# Side-chain swaps in a nanobody against a MarR-type protein

The target is an HTH marR-type domain-containing protein.

Target sequence: MNCSLEQETLLILLKNISNQLKPKFERCTGISSSRYVLLYHLYLHEEVTQSHLQKAIHIDSAAVTRHLKQLEADGLVSRRRNPDDHRETFVRLTEQGLTHIANFKQDRNQFLHQMILDFSEEEVAMMTDMLTRMQFNLKDL

Starting nanobody, numbered sequentially along its chain: QLQLVESGGGLVQAGGSMRLSCAASRNIGGFWLGWHRQAPGKQRELVAKIGQVTTSYADSVKGRFTISRDNTKNTVYLQMNSLKVEDTAVYYCAAEEYYLNLDYWGQGTQVTVSS

Modelled complex:
């Protein structure tokens, strides 16, 4: 099997974009990308179990636990034990957490606007389809 | 969290057409959607899938089947034309969420193509 130069270039570009995204997103928005993804997931899904978050998010499970403890200490999430299964912890956004996400929207939008500057709506949609296909393929490895 | 309900299956003669529908319990805008099928004694296989703008089809159905989605109705469709006996199977609607490692499946609908 021969890897094309274009395939190798794609792999390197994905790595470089990922490495640049993390610190630049944090500089622009004031929140790490890992914490943002956790808050946004809770925003979309309201209340989920901690084990669900650890499975669903593509970051280390220990890191998820640390971020949740920090977010709880900051008053942005609340955690409650399932009374029917003491091994299970429910996680949700607080009112302060919802307000916090709303305040990030402007900075996030400015970051995204710059990142996809001069892309058409069709280009963004096609790129989204291509990246999710790649993500799905990685699931099988 | 996401329920998928297929409808539109049944008995059809070879050469005929049929449209399957899959109703989702909530907004499908963050999902890749697809149809799979399983014939008796066979492995389940992908028939068609659709993203935001991209569609893809199994070689065996290309040119005969068309997948489409209507995000305002939270519904995905499979238009099946020029049906063959080999298309007889249980057809399943499936969804893969963009942001998460979560897959959702419907219960399936039987399609039977008689000669």
């Amino acid at each position: 099997m021969n890897c094309s130069l274009e395939q190798e270039t794609l792999l390197i570009l994905l790595k470089n974009i990922s490495n640049q995204l993390k610190p630049k997103f944090e500089r622009c928005t004031g929140i790490s990308s890992s914490r943002y993804v956790l808050l946004y997931h809770l925003y979309l899904h309201e209340e989920v179990t901690q084990s669900h978050l650890q499975k669903a998010i593509h970051i280390d499970s220990a890191a998820v636990t640390r971020h949740l403890k920090q977010l709880e200490a900051d008053g942005l999430v609340s955690r409650r034990r399932n009374p029917d299964d003491h091994r299970e912890t429910f996680v949700r956004l607080t009112e302060q957490g919802l307000t916090h996400i709303a305040n990030f929207k402007q900075d996030r939008n400015q970051f995204l606007h710059q990142m996809i500057l001069d892309f058409s709506e069709e280009e963004v949609a096609m790129m989204t389809d291509m990246l999710t296909r790649m993500q799905f393929n990685l699931k099988d490895l | 969290q996401l329920q998928l309900v297929e409808s539109g299956g049944g008995l059809v003669q070879a050469g005929g057409s049929m449209r399957l529908s899959c109703a989702a319990s909530r907004n499908i805008g963050g999902f890749w959607l697809g149809w799979h099928r399983q014939a008796p004694g066979k492995q389940r296989e992908l028939v068609a899938k659709i993203g935001q703008v991209t569609t893809s089809y199994a070689d065996s159905v290309k040119g005969r089947f068309t997948i489409s989605r209507d995000n305002t109705k939270n519904t995905v469709y499979l238009q099946m034309n020029s049906l063959k006996v080999e298309d007889t199977a249980v057809y399943y609607c499936a969804a893969e969420e963009y942001y998460l490692n979560l897959d959702y499946w419907g219960q399936g609908t039987q399609v039977t193509v008689s000669s």

All structures and binding effects here are computed predictions, not experimental measurements.

## Mutant 1: T54I and L102E

The predicted affinity conferred by T54I and L102E exceeds that of the starting nanobody. In the binder's CDR2 loop, T54 lies against target D129 and hydrogen-bonds to it through both side chain and backbone. Isoleucine gives up the hydroxyl but keeps the backbone bond, and its larger nonpolar surface also reaches target M126 and R133. Binder W32 loses its own contact with R133.

In CDR3, L102 rests on target H52, whereas E102 only grazes it. The broader packing at position 54 is therefore the likelier source of the gain, although the swaps are not tested separately. Both carry forward, and this mutant becomes the working design.

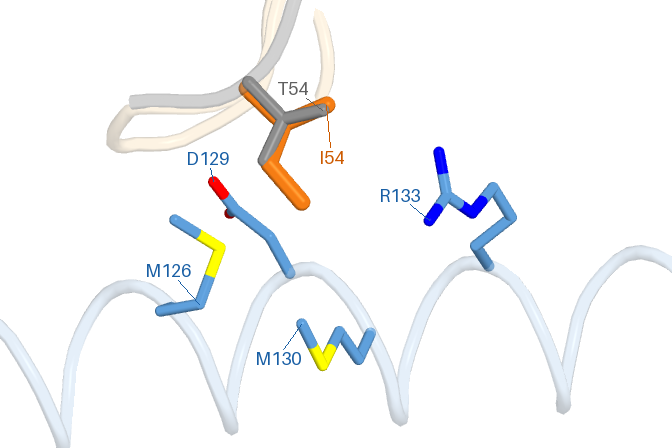
T54I beside target M126, D129, M130 and R133, with the old side chain in gray, the new one in orange and target residues in blue. Only one of the repeated predictions is pictured each time, with dashes for its possible hydrogen bonds; only those that persist from model to model count as bonds in the text.

## Mutant 2: Q52L and E97D

With Q52L and E97D in place, predicted binding stays about level. Leucine at CDR2 position 52 preserves a backbone hydrogen bond to target D129 and adds packing against A125, T128 and D129. In CDR3, E97 hydrogen-bonds to target H45, but aspartate, one methylene shorter, hardly reaches it. A gain and a loss may cancel, or neither may matter much. The working design is unchanged.

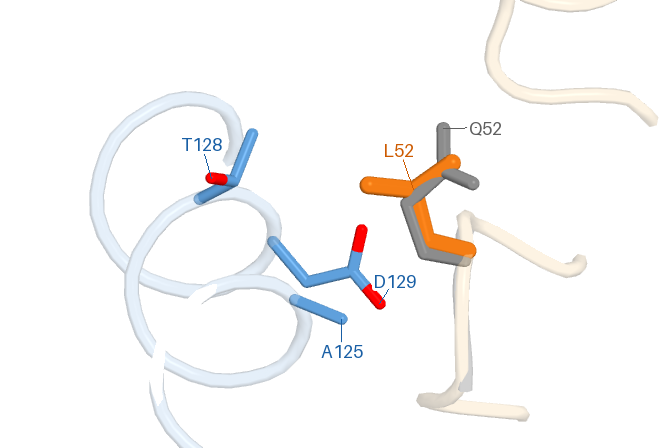
Q52L beside target A125, T128 and D129.

## Mutant 3: E96L, Y98W and N101Q

For E96L, Y98W and N101Q, the model expects binding to fall. These CDR3 residues normally meet the target's C-terminal helix: E96 lies against F136, N101 against K139, and Y98 against T128 and T132, with a backbone hydrogen bond to Q135. The mutant cannot be placed reliably on the target, so its contacts are unknown. Extra bulk or the lost charge could be responsible. None of the swaps is kept.

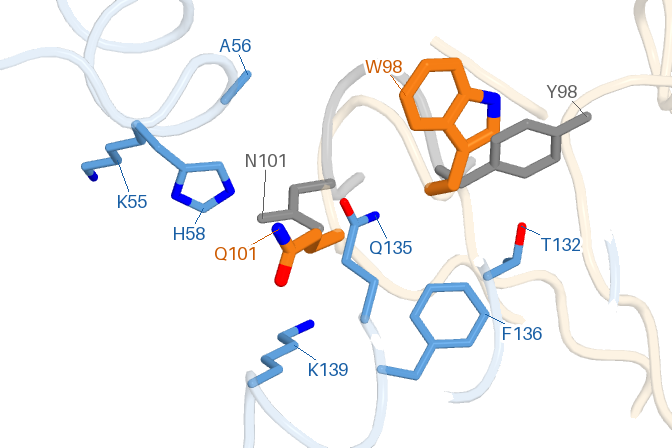
N101Q and Y98W with target K55, A56, H58, T132, Q135, F136 and K139.

## Mutant 4: L100G and N101Y

In the L100G and N101Y mutant, predicted recognition of the target is far poorer than in the working design. Binder L100 had nestled against target H41, H45 and A56, and N101 against target K139. No dependable binding geometry emerges after the swaps. Glycine removes a hydrophobic side chain and makes a loop more flexible, while tyrosine demands more room than asparagine; either could hurt. Both are dropped.

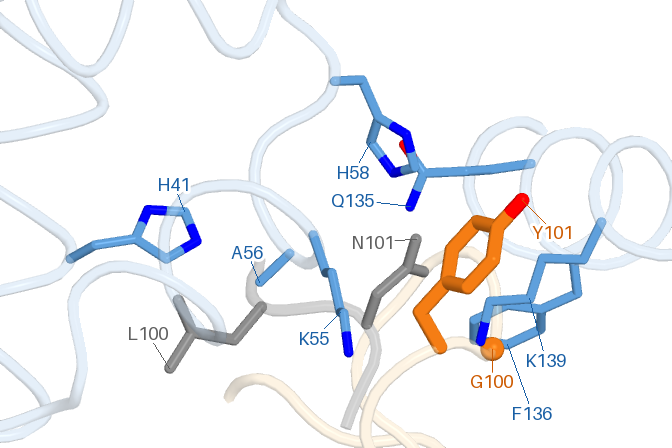
N101Y and L100G, laid onto the earlier design's pose, with target H41, K55, A56, H58, Q135, F136 and K139.

## Mutant 5: Y99D

Judged against the working design, the Y99D mutant's modelled hold on the target is far looser. Because this swap comes alone, the loss belongs to CDR3 position 99. Tyrosine leans on target L44, whereas the aspartate mutant's placement is uncertain. A reasonable inference is that a short, charged side chain suits this nonpolar neighbor poorly, since pulling a carboxylate away from water is costly without a polar partner. The working design stands.

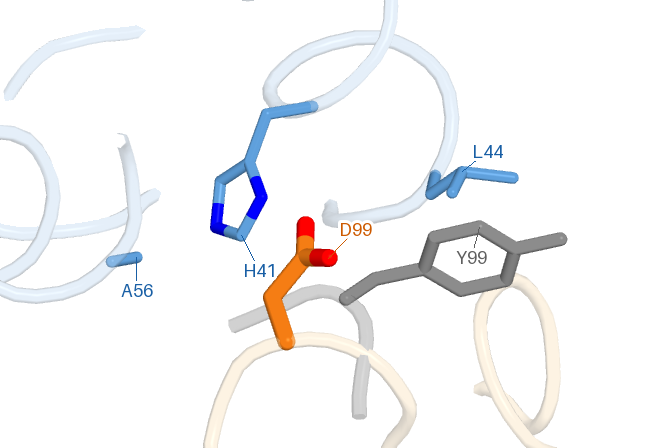
Y99D near target H41, L44 and A56.

## Mutant 6: W32N, N101W and E102Q

The computed affinity conferred by W32N, N101W and E102Q trails that of the working design by a wide margin. In CDR1, W32 spans target D129 and F136 and hydrogen-bonds to T132. Binder N101 touches target K139, and E102 brushes target H52. Removing a broad ring at 32 and introducing one at 101 are both plausible causes, but the mutant complex is too uncertain to tell. All three swaps are discarded.

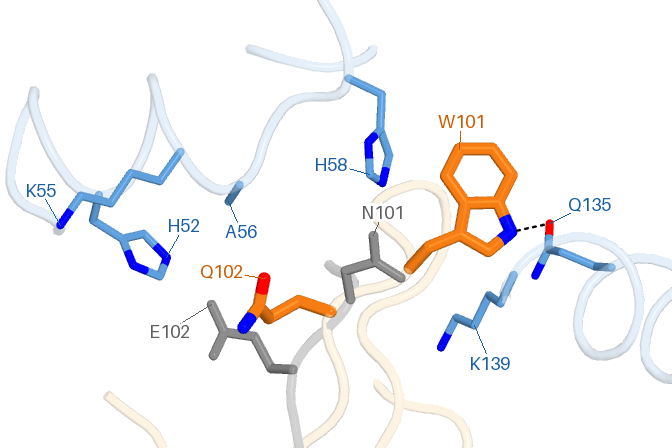
N101W and E102Q with target H52, K55, A56, H58, Q135 and K139.

## Mutant 7: Q52Y and V53M

With Q52Y and V53M in place, predicted binding falls sharply. Both original residues hydrogen-bond to target D129 through the backbone, and V53 fits against target A125 and M126. Such bonds require a close approach, so larger side chains might push CDR2 off the helix. That remains a guess, as the mutant has no trustworthy pose. Neither swap is retained.

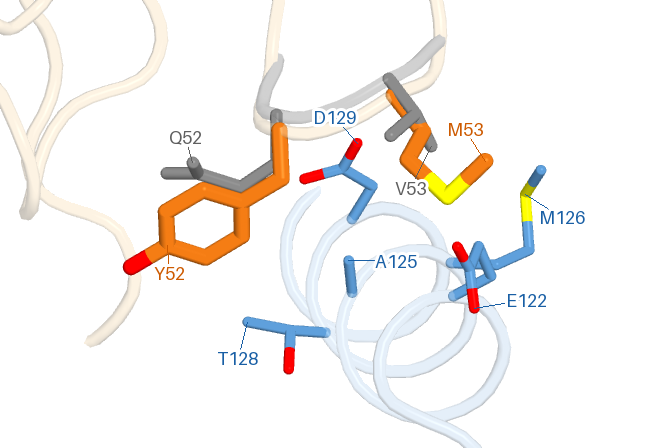
V53M and Q52Y beside target E122, A125, M126, T128 and D129.

## Mutant 8: G51K and N101L

For G51K and N101L, binding is expected to drop steeply. Binder G51 sits just within reach of target D129, so lysine might seem to offer a salt bridge, but it also needs space that glycine does not. At 101, next to target K139, leucine resembles asparagine in size but cannot hydrogen-bond through its side chain. There are no reliable new contacts to distinguish these explanations, and the working design stays as it is.

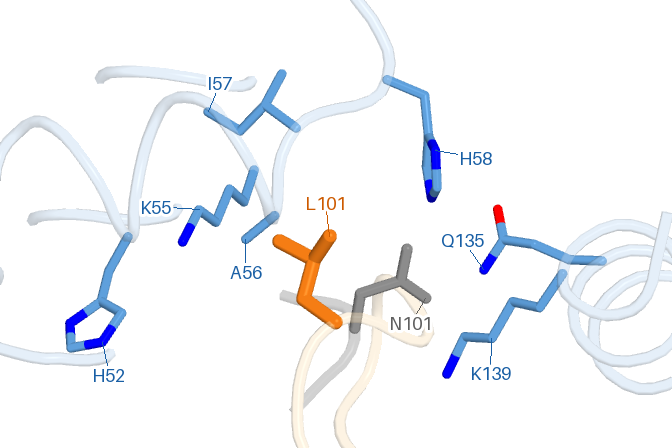
N101L, laid onto the earlier design's pose, with target H52, K55, A56, I57, H58, Q135 and K139.

## Mutant 9: Y99I and L100F

In the Y99I and L100F mutant, predicted recognition is greatly improved over the working design. Position 99 trades its contact with target L44 for one with Y40. Where L100 touched target H41, H45 and A56, F100 reaches V37, Y40, H41, H45 and I57. A flat, hydrophobic ring plausibly suits this mixture of aromatic and aliphatic side chains, though the credit belongs to the pair.

The interface also adjusts elsewhere. Binder N101 gains a backbone-to-backbone hydrogen bond with target A56, Y98 gains a hydrogen bond to target D129, and W32 exchanges its hydrogen bond to target T132 for packing. Both swaps enter the working design.

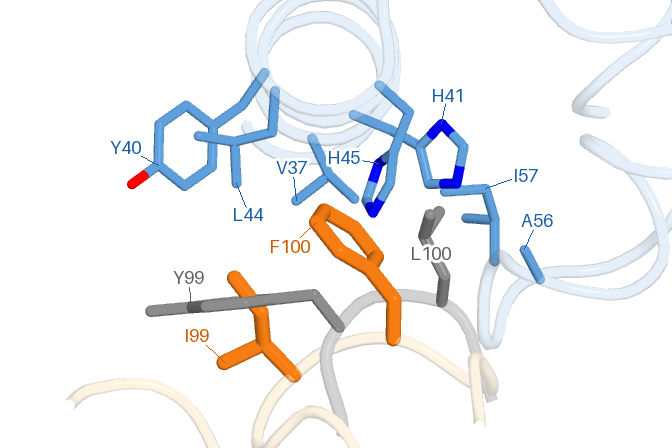
L100F and Y99I among target V37, Y40, H41, L44, H45, A56 and I57.

## Mutant 10: Y98M

Compared with the working design, the Y98M mutant has a firmer predicted hold on the target. Methionine keeps the packing against target T132 and the backbone hydrogen bond to Q135, but loses tyrosine's contact with T128 and hydrogen bond to D129. Binder Q52 now settles against D129.

These contacts do not readily explain the gain. Perhaps a slimmer, flexible side chain lets neighboring residues sit more comfortably. M98 is carried forward.

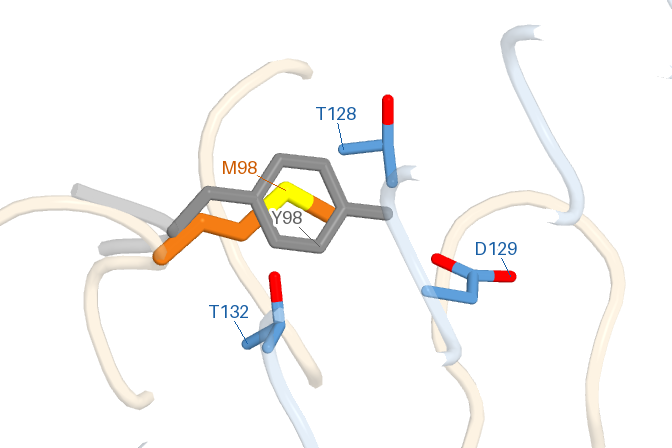
Y98M beside target T128, D129 and T132.

## Mutant 11: E96Q, I99Y and F100L

The predicted affinity conferred by E96Q, I99Y and F100L lags far behind that of the working design. Q96 stays against target F136 but loses the salt bridge that E96 by now makes with K139. Y99 only skims target Y40 and H58, where I99 rested on Y40. F100 currently contacts target Y40, H41 and I57, of which leucine keeps only H41.

The swaps at 99 and 100 undo mutant 9, making them the likeliest cause, although E96Q is not isolated. Nothing is kept.

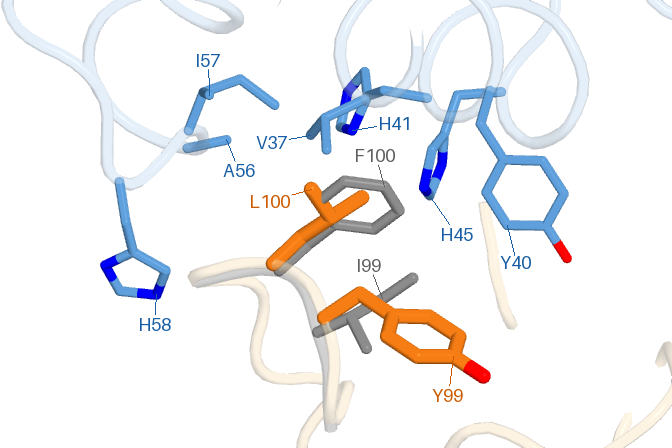
F100L and I99Y with target V37, Y40, H41, H45, A56, I57 and H58.

## Mutant 12: E96V, I99S and N101V

With E96V, I99S and N101V in place, computed binding falls a long way. V96 still meets target F136, without the salt bridge to K139. S99 finds no stable partner, and target Y40 loses contact with both this position and binder F100, suggesting that I99 helps position the ring.

In the working design, N101 hydrogen-bonds to target K139 and the backbones of K55 and A56, while lying against A56 and H58. Valine retains only the H58 contact. Any of these losses could contribute, and the swaps are set aside.

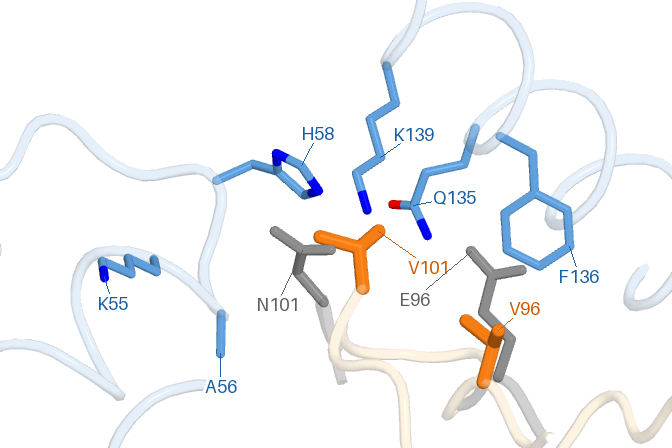
N101V and E96V with target K55, A56, H58, Q135, F136 and K139.

## Mutant 13: Q52L, E96R and E97P

For Q52L, E96R and E97P, the model expects binding to hold roughly steady. L52 again adds contact with target A125 and T128. R96 stays on target F136 but replaces the salt bridge with a positive charge close to K139. P97 gives up the hydrogen bond to target H45 and merely brushes F136. Leucine's packing may offset these losses, or the exposed polar interactions may be worth little. The working design remains the same.

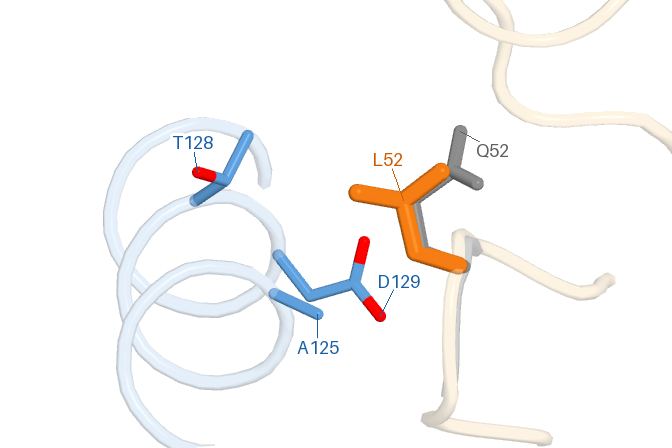
Q52L with target A125, T128 and D129.

## Mutant 14: Q52L, E96Q and E97D

In the Q52L, E96Q and E97D mutant, modelled recognition is improved over the working design. L52 adds packing against target A125 and T128 while keeping its contact and backbone bond with D129. Q96 retains target F136 without the K139 salt bridge, and D97 loses the bond to target H45 and only grazes F136.

Unlike arginine in mutant 13, neutral glutamine brings no like charge toward K139, which may let a benefit from leucine show. However, position 97 differs too, and Q52L with E97D gave no gain in an earlier background, so no single swap earns the credit. All three join the working design.

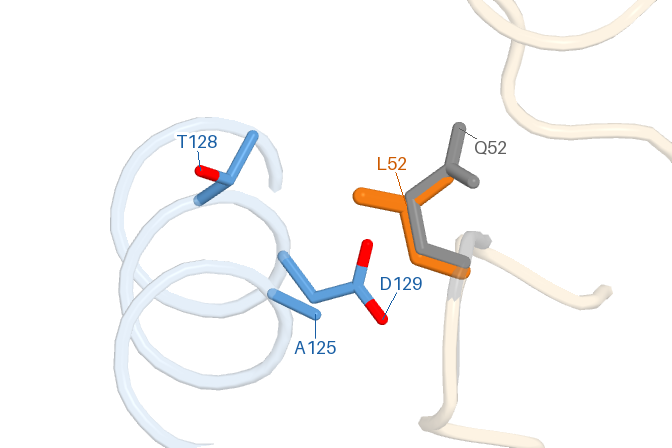
Q52L next to target A125, T128 and D129.

## Mutant 15: G51E and I54N

Judged against the working design, the G51E and I54N mutant's predicted hold is looser. Whereas G51 hardly met the target, E51 forms a salt bridge with R133 but also approaches the negative charge of D129. N54 loses isoleucine's packing against target M126, D129 and R133, along with the backbone bond to D129.

Binder W32 gains a hydrogen bond to D129 and contact with R133, and M98 reaches target T128. These additions apparently cannot make up for the repulsion, the lost packing, or both. Neither swap is adopted.

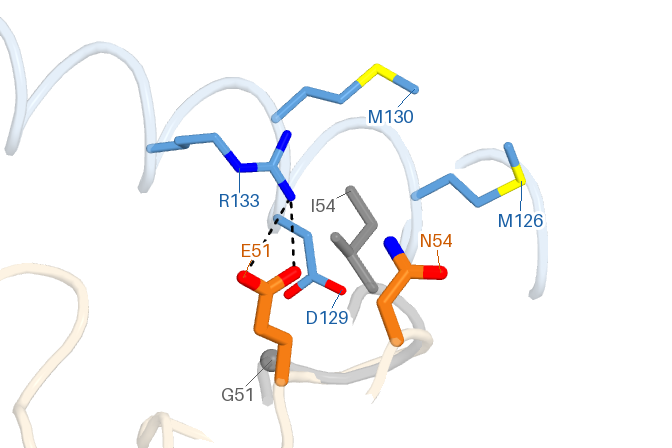
I54N and G51E beside target M126, D129, M130 and R133.

## Mutant 16: Q96R and N101G

The expected affinity conferred by Q96R and N101G trails that of the working design. Position 96 contacts target F136 either way. G101 makes a backbone hydrogen bond to target K139 but loses asparagine's interactions with K55, A56 and H58. That loss seems the likelier cause, though arginine may contribute. Elsewhere, binder W32 gains contact with target R133, F100 with target V37, and I99 a backbone bond to target Q135, without making up the difference. Both swaps are left out.

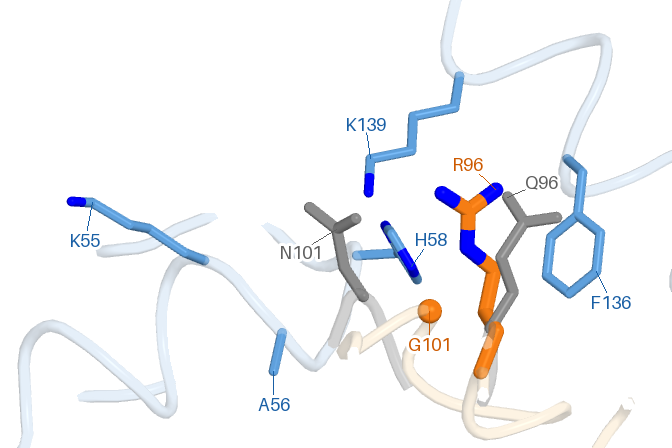
N101G and Q96R with target K55, A56, H58, F136 and K139.

## What the predictions favor for this target

The best design overall is mutant 14, carrying Q52L, T54I, E96Q, E97D, Y98M, Y99I, L100F and L102E. It is predicted to bind far better than the starting nanobody, and its interface is modelled with confidence.

Final sequence: QLQLVESGGGLVQAGGSMRLSCAASRNIGGFWLGWHRQAPGKQRELVAKIGLVITSYADSVKGRFTISRDNTKNTVYLQMNSLKVEDTAVYYCAAQDMIFNEDYWGQGTQVTVSS

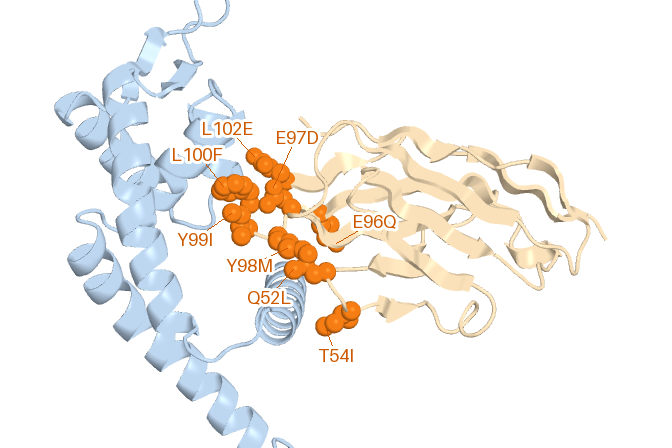
The whole final complex, with the target in pale blue, the binder in pale orange and side chains that differ from the start as orange spheres.

Along the target's C-terminal helix, the predictions favor aliphatic side chains supported by backbone hydrogen bonds. Binder L52, V53 and I54 each bond to target D129 and together cover A125, M126, T128 and R133. Binder W32 lays a broad ring against target D129, T132 and F136, and methionine is preferred to tyrosine at 98, beside target T132. Neutral Q96 is sufficient against target F136; neither a salt bridge from 96 nor a hydrogen bond from 97 appears essential.

Around target Y40, H41 and I57, the favored pairing is a branched hydrophobic residue at 99 and an aromatic ring at 100, which together give the largest predicted gain. Next to them, small, polar N101 links target K55, A56 and K139, while E102 hydrogen-bonds to target H41 and H52 in the final complex.

The predictions argue against aspartate at 99. Less directly, because those swaps come in combinations, they also discourage shrinking W32 or residue 100, putting serine at 99 or asparagine at 54, adding charge at 51, and enlarging 52 and 53 together. Every mutant that replaces N101 is predicted to bind less well, always alongside other swaps, so keeping that asparagine is the best-supported choice.